Researcher: Two sequences to begin with. The target is an LtfC/p132/Gp6 beta-sandwich domain-containing protein from an unclassified member of Caudoviricetes, the tailed bacteriophages, and what we have may be one domain of it.
Target: MKVSRAVTLGRRAGRLNLELETGAQFVDALQLQAGPNDPEGVTEGTPLDWPDGTESWIVVTNKASRAEQRWDSIILQSWMRWQVQSDLVDLVSREAWAELWIKYDGAEPILWAEGPVSWT
The binder is a nanobody, numbered sequentially along the chain.
Starting nanobody: QVQLQESGGGLVQAGGSLRLSCAASGRFAFIYAMGWYRQAPGKERELVATISGGGIINYADSVRGRFTIARDNAKNTVYLQMNSLNPEDTAVYYCNALVILFGEFGVYNYWGQGTQVTVSS

A model of the two together, with the target as the first chain:
């Protein structure tokens, strides 16, 4: 579900739900895909490589302590992938906030999505 | 919304040159690729040239060596330098952009309105 924050001027980050499990690694990924009506006939949903020089990371902030972690992705072809060790995941508080940042080569970082951490 | 604005079309004699420009404007995070396509009357739209954000260029065989595509990333603009034009190059030329939008993990297609290029013999 995409959520606009109501208003208006400037760019709005999308909604992020970051799901973590105590004692487990965080392993997840995001894929870039072709949209509809590609002029070369590429089928919608076909994986596309992220632009060269793309970087992405997740910032997790514990609400009470304000302690912050940065989890960098590895970007390979169409995938942004995270693998975060359980000892780092376990430092995240129950009421933490997550931000997904993306930086394209030659551009400023963009807050792409943000939202709460949830626990399983 | 993304808008593409073409310019530079017109009438030229065979052997002549034209330079097309296309500027992208609107709300987008990154232009994944830009390119030019053309459509002559009674024919299907065909690729002329494309250029990716990383600078990978493709040309149709019919224009290779005569046309040059270039991109100014700072201006979100693509150019098509067309040299040694012949009557078979007569067509409406369309700008194309593949765009990453904010909050999306997809690459979306946008077209310009087209600009007429007419090459007289």
Where on the target does it sit?

Modeller: On a largely greasy patch with charged edges. One side is the stretch from L32 to E40, which includes P36 and P39. Near it lie L48, W50 and P51, and across the patch are Y104, I110 and W112, with R11 and R12 at the rim. The nanobody covers this mostly with CDR1 and a long CDR3. In CDR1, F30 rests on the target's P51 and Y104, while Y32 reaches L32, L48 and P51 and hydrogen-bonds to the backbone of D49. In CDR3, F105 sits against L30, W50 and W112, and F105 and V107 pair backbone to backbone with the target strand at Q33. Structures and binding changes alike are computed: each change is judged by how a structure prediction model rates the variant's interface, not by a measurement.

Researcher: The first step changes two CDR3 residues, L101R/F105P. L101 only grazes W112, while F105 is well buried. What happens?

Modeller: Predicted binding is much weaker, so the baseline stays as it is. The model no longer places the nanobody confidently, so individual contacts can't be compared. A likely factor is that the pair adds a positive charge and removes a large aromatic ring in a greasy area, but the step can't say which change does the harm.

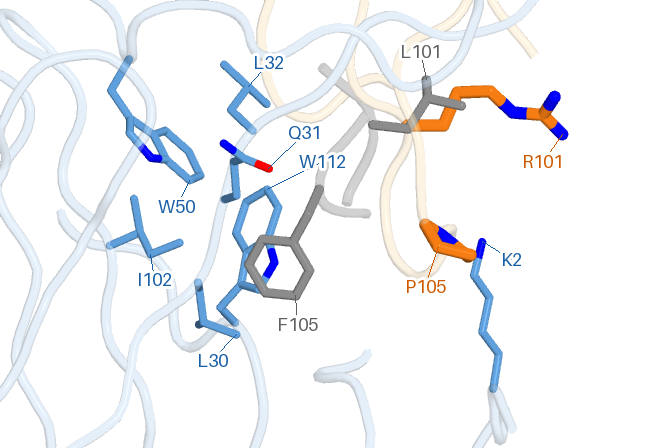
L101R/F105P, with the old side chains in gray, the new ones in orange and target residues including L30, W50 and W112 in blue. Here and below, any dashes link polar atoms that lie close in one sampled model; the text goes by what most predictions agree on, which may be fewer bonds.

Researcher: Next, A29R in CDR1. The alanine is small and touches the target's W112. Is there room for an arginine?

Modeller: Apparently not: A29R is predicted to be very harmful, and the baseline is kept. Again the model loses confidence in how the two proteins dock. My inference is that a long, charged side chain suits this spot poorly, where a small one lies against an aromatic residue.

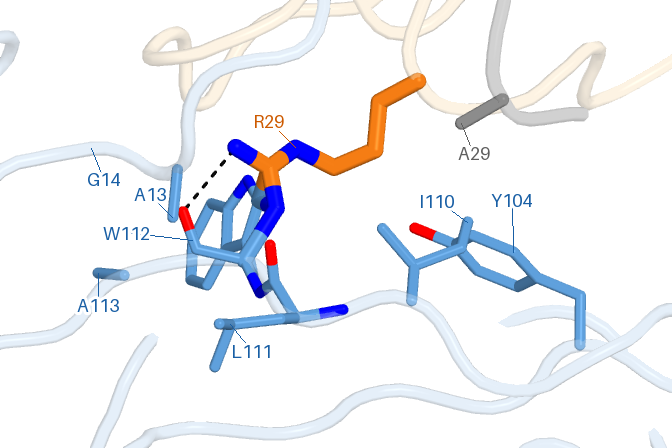
A29R in CDR1, near target residues Y104, I110 and W112.

Researcher: Back to position 101 with a gentler swap, L101M. Both side chains are greasy and similar in size.

Modeller: Even so, predicted affinity falls, though not as drastically as in the first two steps. The baseline doesn't move. M101 grazes W112 just as L101 did. The one visible loss is next door, where the nanobody's I100 no longer touches P51. That may contribute, but the contacts give no firm explanation.

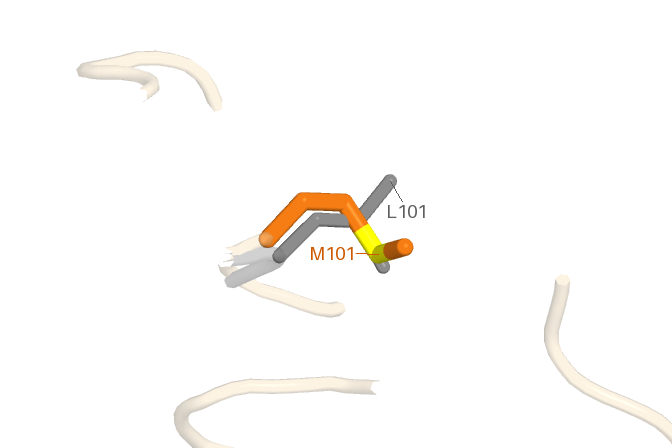
L101M in CDR3, with no target residue close enough to be drawn.

Researcher: Now a CDR1 pair, F30V/Y32T. Both aromatic rings go, and smaller side chains replace them.

Modeller: The pair is predicted to bind far more weakly, and it isn't carried forward. In the baseline, F30 covers P51 and Y104, and Y32 covers L32, L48 and P51 as well as bonding to D49's backbone. With V30 and T32 there is no trustworthy docked arrangement left. Lost aromatic surface is the probable reason, though the two positions can't be separated here.

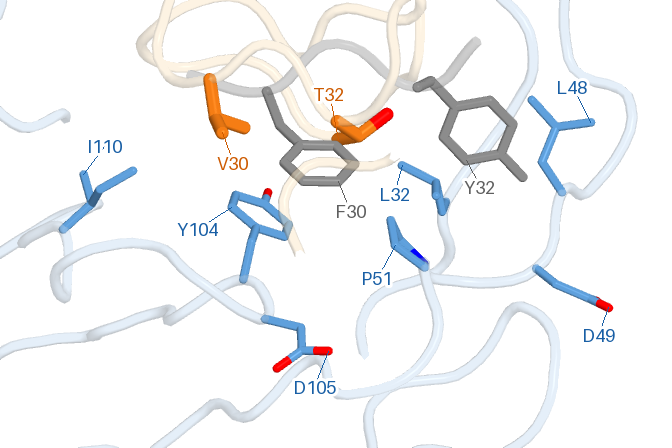
F30V/Y32T in CDR1, near target residues L48, D49, P51 and Y104.

Researcher: E104Q, in CDR3, is subtle: nearly the same shape, but the negative charge is gone. E104 has only a light touch on W112.

Modeller: Subtle in shape, yet predicted binding is much weaker, so the baseline stands. Q104 turns up against the target's R5, and the neighbouring F102 loses its contact with R11. Removing the negative charge may matter near these arginines, but the baseline shows no salt bridge from E104, so the size of the drop remains largely unexplained.

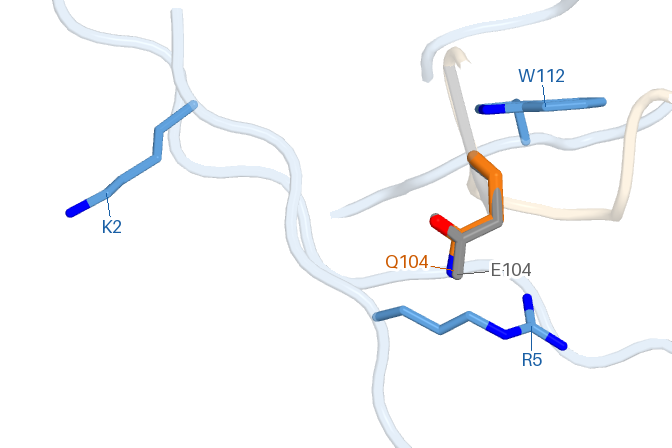
E104Q in CDR3, near target residues R5 and W112.

Researcher: The next step is F30Y/Y32F, which moves a hydroxyl from position 32 to position 30. Both rings stay.

Modeller: It is predicted to be severely harmful, and the baseline is unchanged. The docking is once more uncertain. F32 keeps the ring but cannot make the side-chain hydrogen bond that Y32 makes to the backbone of D49, which is a plausible cause. Y30 could also be to blame, so this pair alone doesn't settle it.

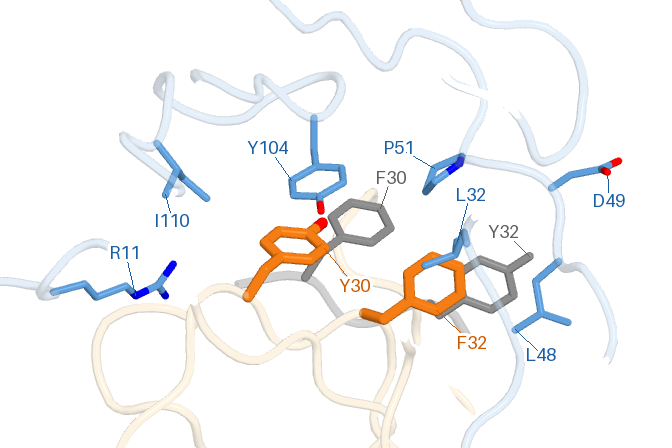
F30Y/Y32F in CDR1, near target residues L48, D49, P51 and Y104.

Researcher: What about CDR2? G53S puts a small polar side chain where the glycine has no lasting contact with the target.

Modeller: This one is predicted to bind more tightly, and S53 joins the baseline. The serine makes no lasting contact either. The only recorded gain is in CDR3, where E104's backbone now hydrogen-bonds to W112. How a change at 53 would bring that about isn't visible, so the improvement is better noted than explained.

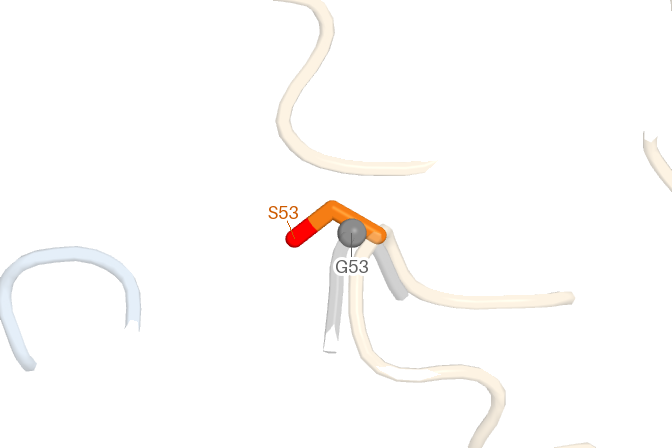
G53S in CDR2, with no target residue close enough to be drawn.

Researcher: With S53 in place, the following step is F105P/G106R. F105P was in the first step too, beside L101R. G106 only brushes L32 and Q33.

Modeller: Predicted affinity rises, and both changes enter the baseline. P105 gives up the contact with L30 but still packs against W50 and W112 and keeps the backbone pairing with Q33. R106 lies against G35 and forms a salt bridge with the target's E44, a sensible match of opposite charges and the likeliest source of the gain. Elsewhere, R27 now reaches R12 and bonds to its backbone, and L101's backbone bonds to W112, while A29 and I100 let go of W112. Since the two changes arrive together, neither can be given the credit.

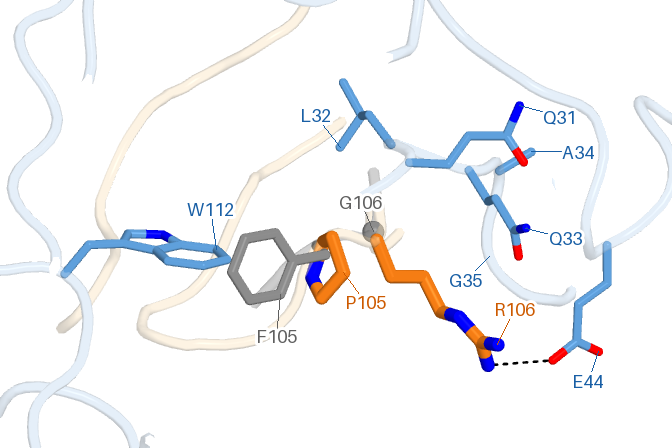
F105P/G106R in CDR3, near target residues Q33, G35, E44 and W112.

Researcher: F30Y now comes alone, with Y32 left intact.

Modeller: It is predicted to be harmless, with binding about level, so F30 stays in the baseline. Y30 rests on P51 and Y104 exactly as F30 does; the aromatic ring seems to be what counts, and the added hydroxyl brings nothing visible. It also shifts suspicion for the earlier F30Y/Y32F result towards Y32F, with the caution that the baseline has changed since.

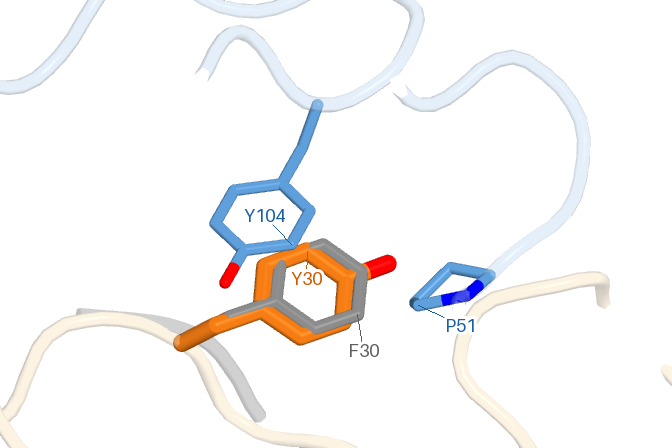
F30Y in CDR1, near target residues P51 and Y104.

Researcher: Y108T, towards the end of CDR3, swaps a large ring that covers P36 for a small polar side chain.

Modeller: Predicted affinity barely shifts, and Y108 is retained. T108 has no lasting contact with the target, and P105 loses its touch on W50. As the prediction hardly responds, the Y108 contact with P36 looks like a minor one.

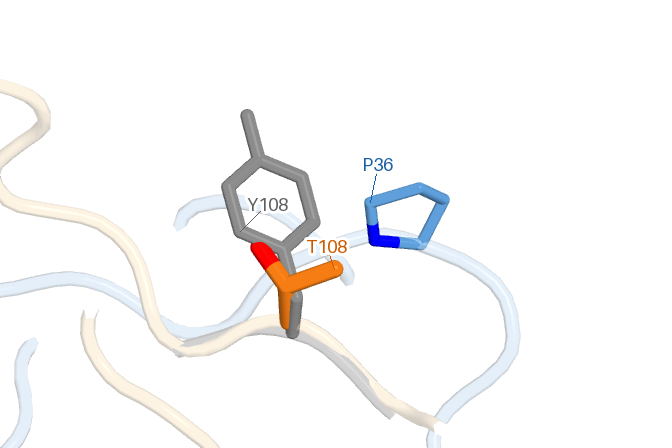
Y108T in CDR3, near target residue P36.

Researcher: Position 53 again: S53M, a long greasy side chain in place of the serine.

Modeller: No real change in predicted binding, so S53 remains. M53 does reach P51 and Y104, but F30 leaves P51 for I102 and I110, and P105 drops W50 while I100 regains W112. The new greasy contact seems to be offset by this reshuffling.

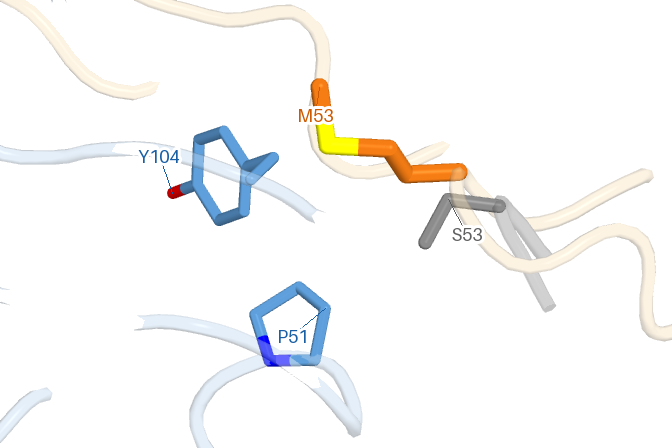
S53M in CDR2, near target residues P51 and Y104.

Researcher: F102L/P105E is another CDR3 pair. F102 packs against R11, A13 and W112, and P105 against W50 and W112.

Modeller: The pair is predicted to be badly harmful, and the baseline holds. L102 makes only glancing contacts, and E105 keeps the backbone pairing with Q33 but loses both tryptophans. R27's packing on R12 and L101's backbone bond to W112 disappear as well. A smaller side chain at 102 and a negative charge at 105 both look unfavourable, but their shares are unknown.

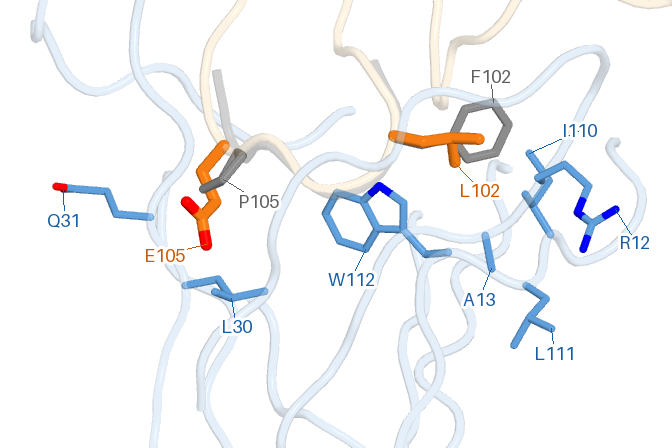
F102L/P105E in CDR3, near target residues R12, I110, L111 and W112.

Researcher: Then F102M, by itself. Methionine is greasy and long, but not aromatic.

Modeller: Predicted binding is essentially the same, and F102 is kept. M102 still covers R11 and W112 and trades A13 for I110. R27 loses its contacts with R12, while F28's backbone gains a hydrogen bond to R11. A long greasy side chain appears able to stand in for the ring here.

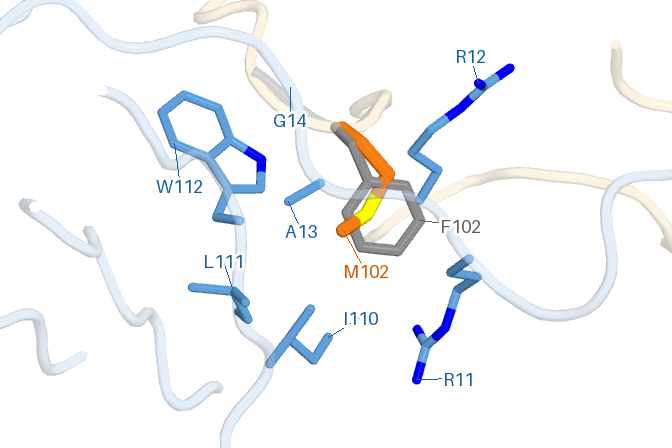
F102M in CDR3, near target residues R11, A13, I110 and W112.

Researcher: N109K places a positive charge near the target's D38. N109 currently bonds to the backbone of N37 and packs on P39.

Modeller: Despite the opposite charges, N109K is predicted to bind more weakly, and N109 stays. K109 does form a salt bridge with D38 and still touches P39. But the bond to N37's backbone is gone, Y37 and W111 both come away from P39, and Y32 comes away from L48. The new charge pair probably doesn't repay those losses.

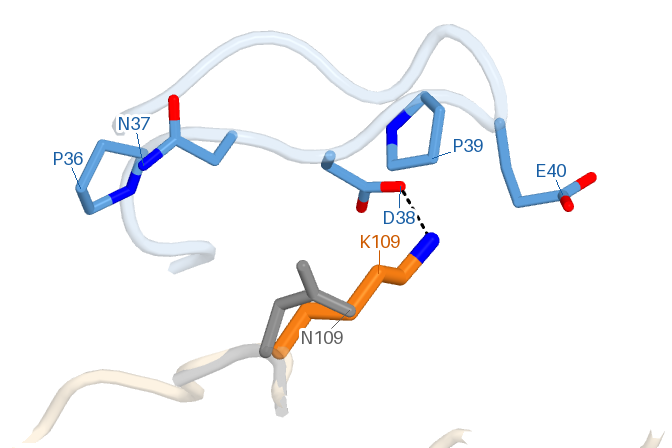
N109K in CDR3, near target residues N37, D38 and P39.

Researcher: Y32L tests position 32 on its own, with a greasy side chain but neither ring nor hydroxyl.

Modeller: Predicted affinity drops sharply, so Y32 remains in the baseline. L32 of the nanobody touches only P51; the contacts with the target's L32 and L48 and the bond to D49's backbone are all lost. Greasiness alone evidently can't replace tyrosine's combination of ring and polar group.

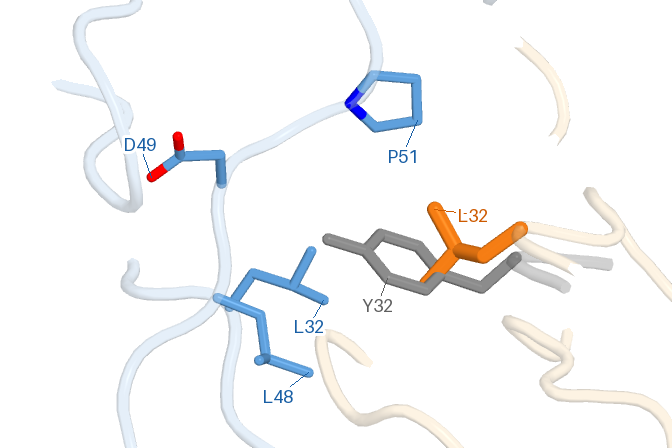
Y32L in CDR1, near target residues L32, L48, D49 and P51.

Researcher: And A29V/V107A, which enlarges one greasy side chain and trims another?

Modeller: Predicted binding is weaker, and neither change is adopted. V29 gains a contact with I110. A107 keeps its backbone pairing with Q33 and G35 but no longer packs on L32 and L48, and N109 loses its bond to N37's backbone. The shorter side chain at 107 is a reasonable suspect, though the pair doesn't isolate it.

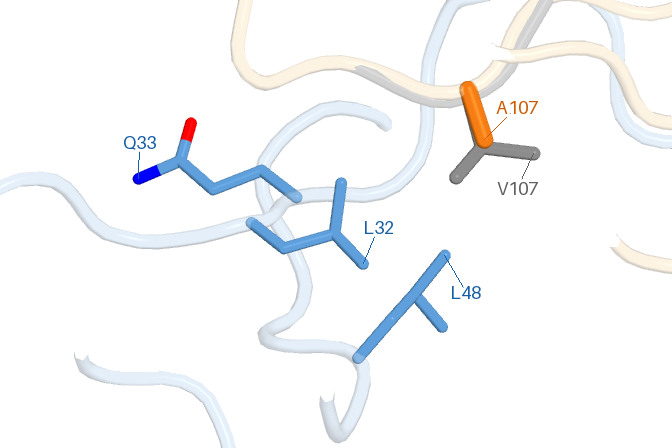
V107A, from the A29V/V107A change, near target residues L32, Q33 and L48.

Researcher: Where does that leave the design?

Modeller: The best design is the start plus G53S, F105P and G106R. It is predicted to bind much more tightly than the start, and its docked arrangement is a confident one. Whether it binds in reality is unknown.
Final nanobody: QVQLQESGGGLVQAGGSLRLSCAASGRFAFIYAMGWYRQAPGKERELVATISSGGIINYADSVRGRFTIARDNAKNTVYLQMNSLNPEDTAVYYCNALVILFGEPRVYNYWGQGTQVTVSS

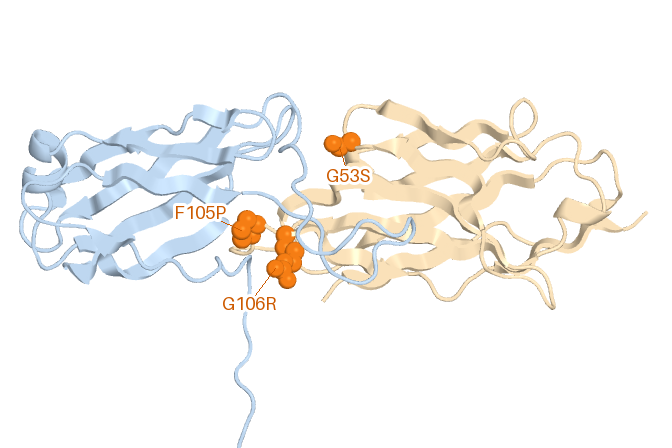
The whole final complex, with the target in pale blue, the nanobody in pale orange and the side chains that differ from the start as orange spheres.

Researcher: So what does this target want from a binder?

Modeller: The predictions favor a tyrosine at 32 above all: every replacement tried there is much weaker, and Y32L shows it without a partner change. At 30 they favor an aromatic ring, either F or Y, over P51 and Y104. At 102 a large greasy side chain, F or M, suits the area around R11 and W112.

In CDR3, V107 and N109 look worth keeping, the first for its greasy cover of L32 and L48, the second for its bond to N37's backbone; the case for V107 rests on a paired change. P105 with R106 works as a pair, with the arginine facing E44. Position 108 tolerates change, and 53 accepts serine or methionine.

As for what to avoid, arginine at 29 is predicted to be very harmful, and so is losing the negative charge at 104, for reasons the contacts don't make clear. L101 is best left alone, since even methionine weakens the prediction. And a new salt bridge helps only if it doesn't cost the contacts around it: R106 comes with a gain, K109 with a loss.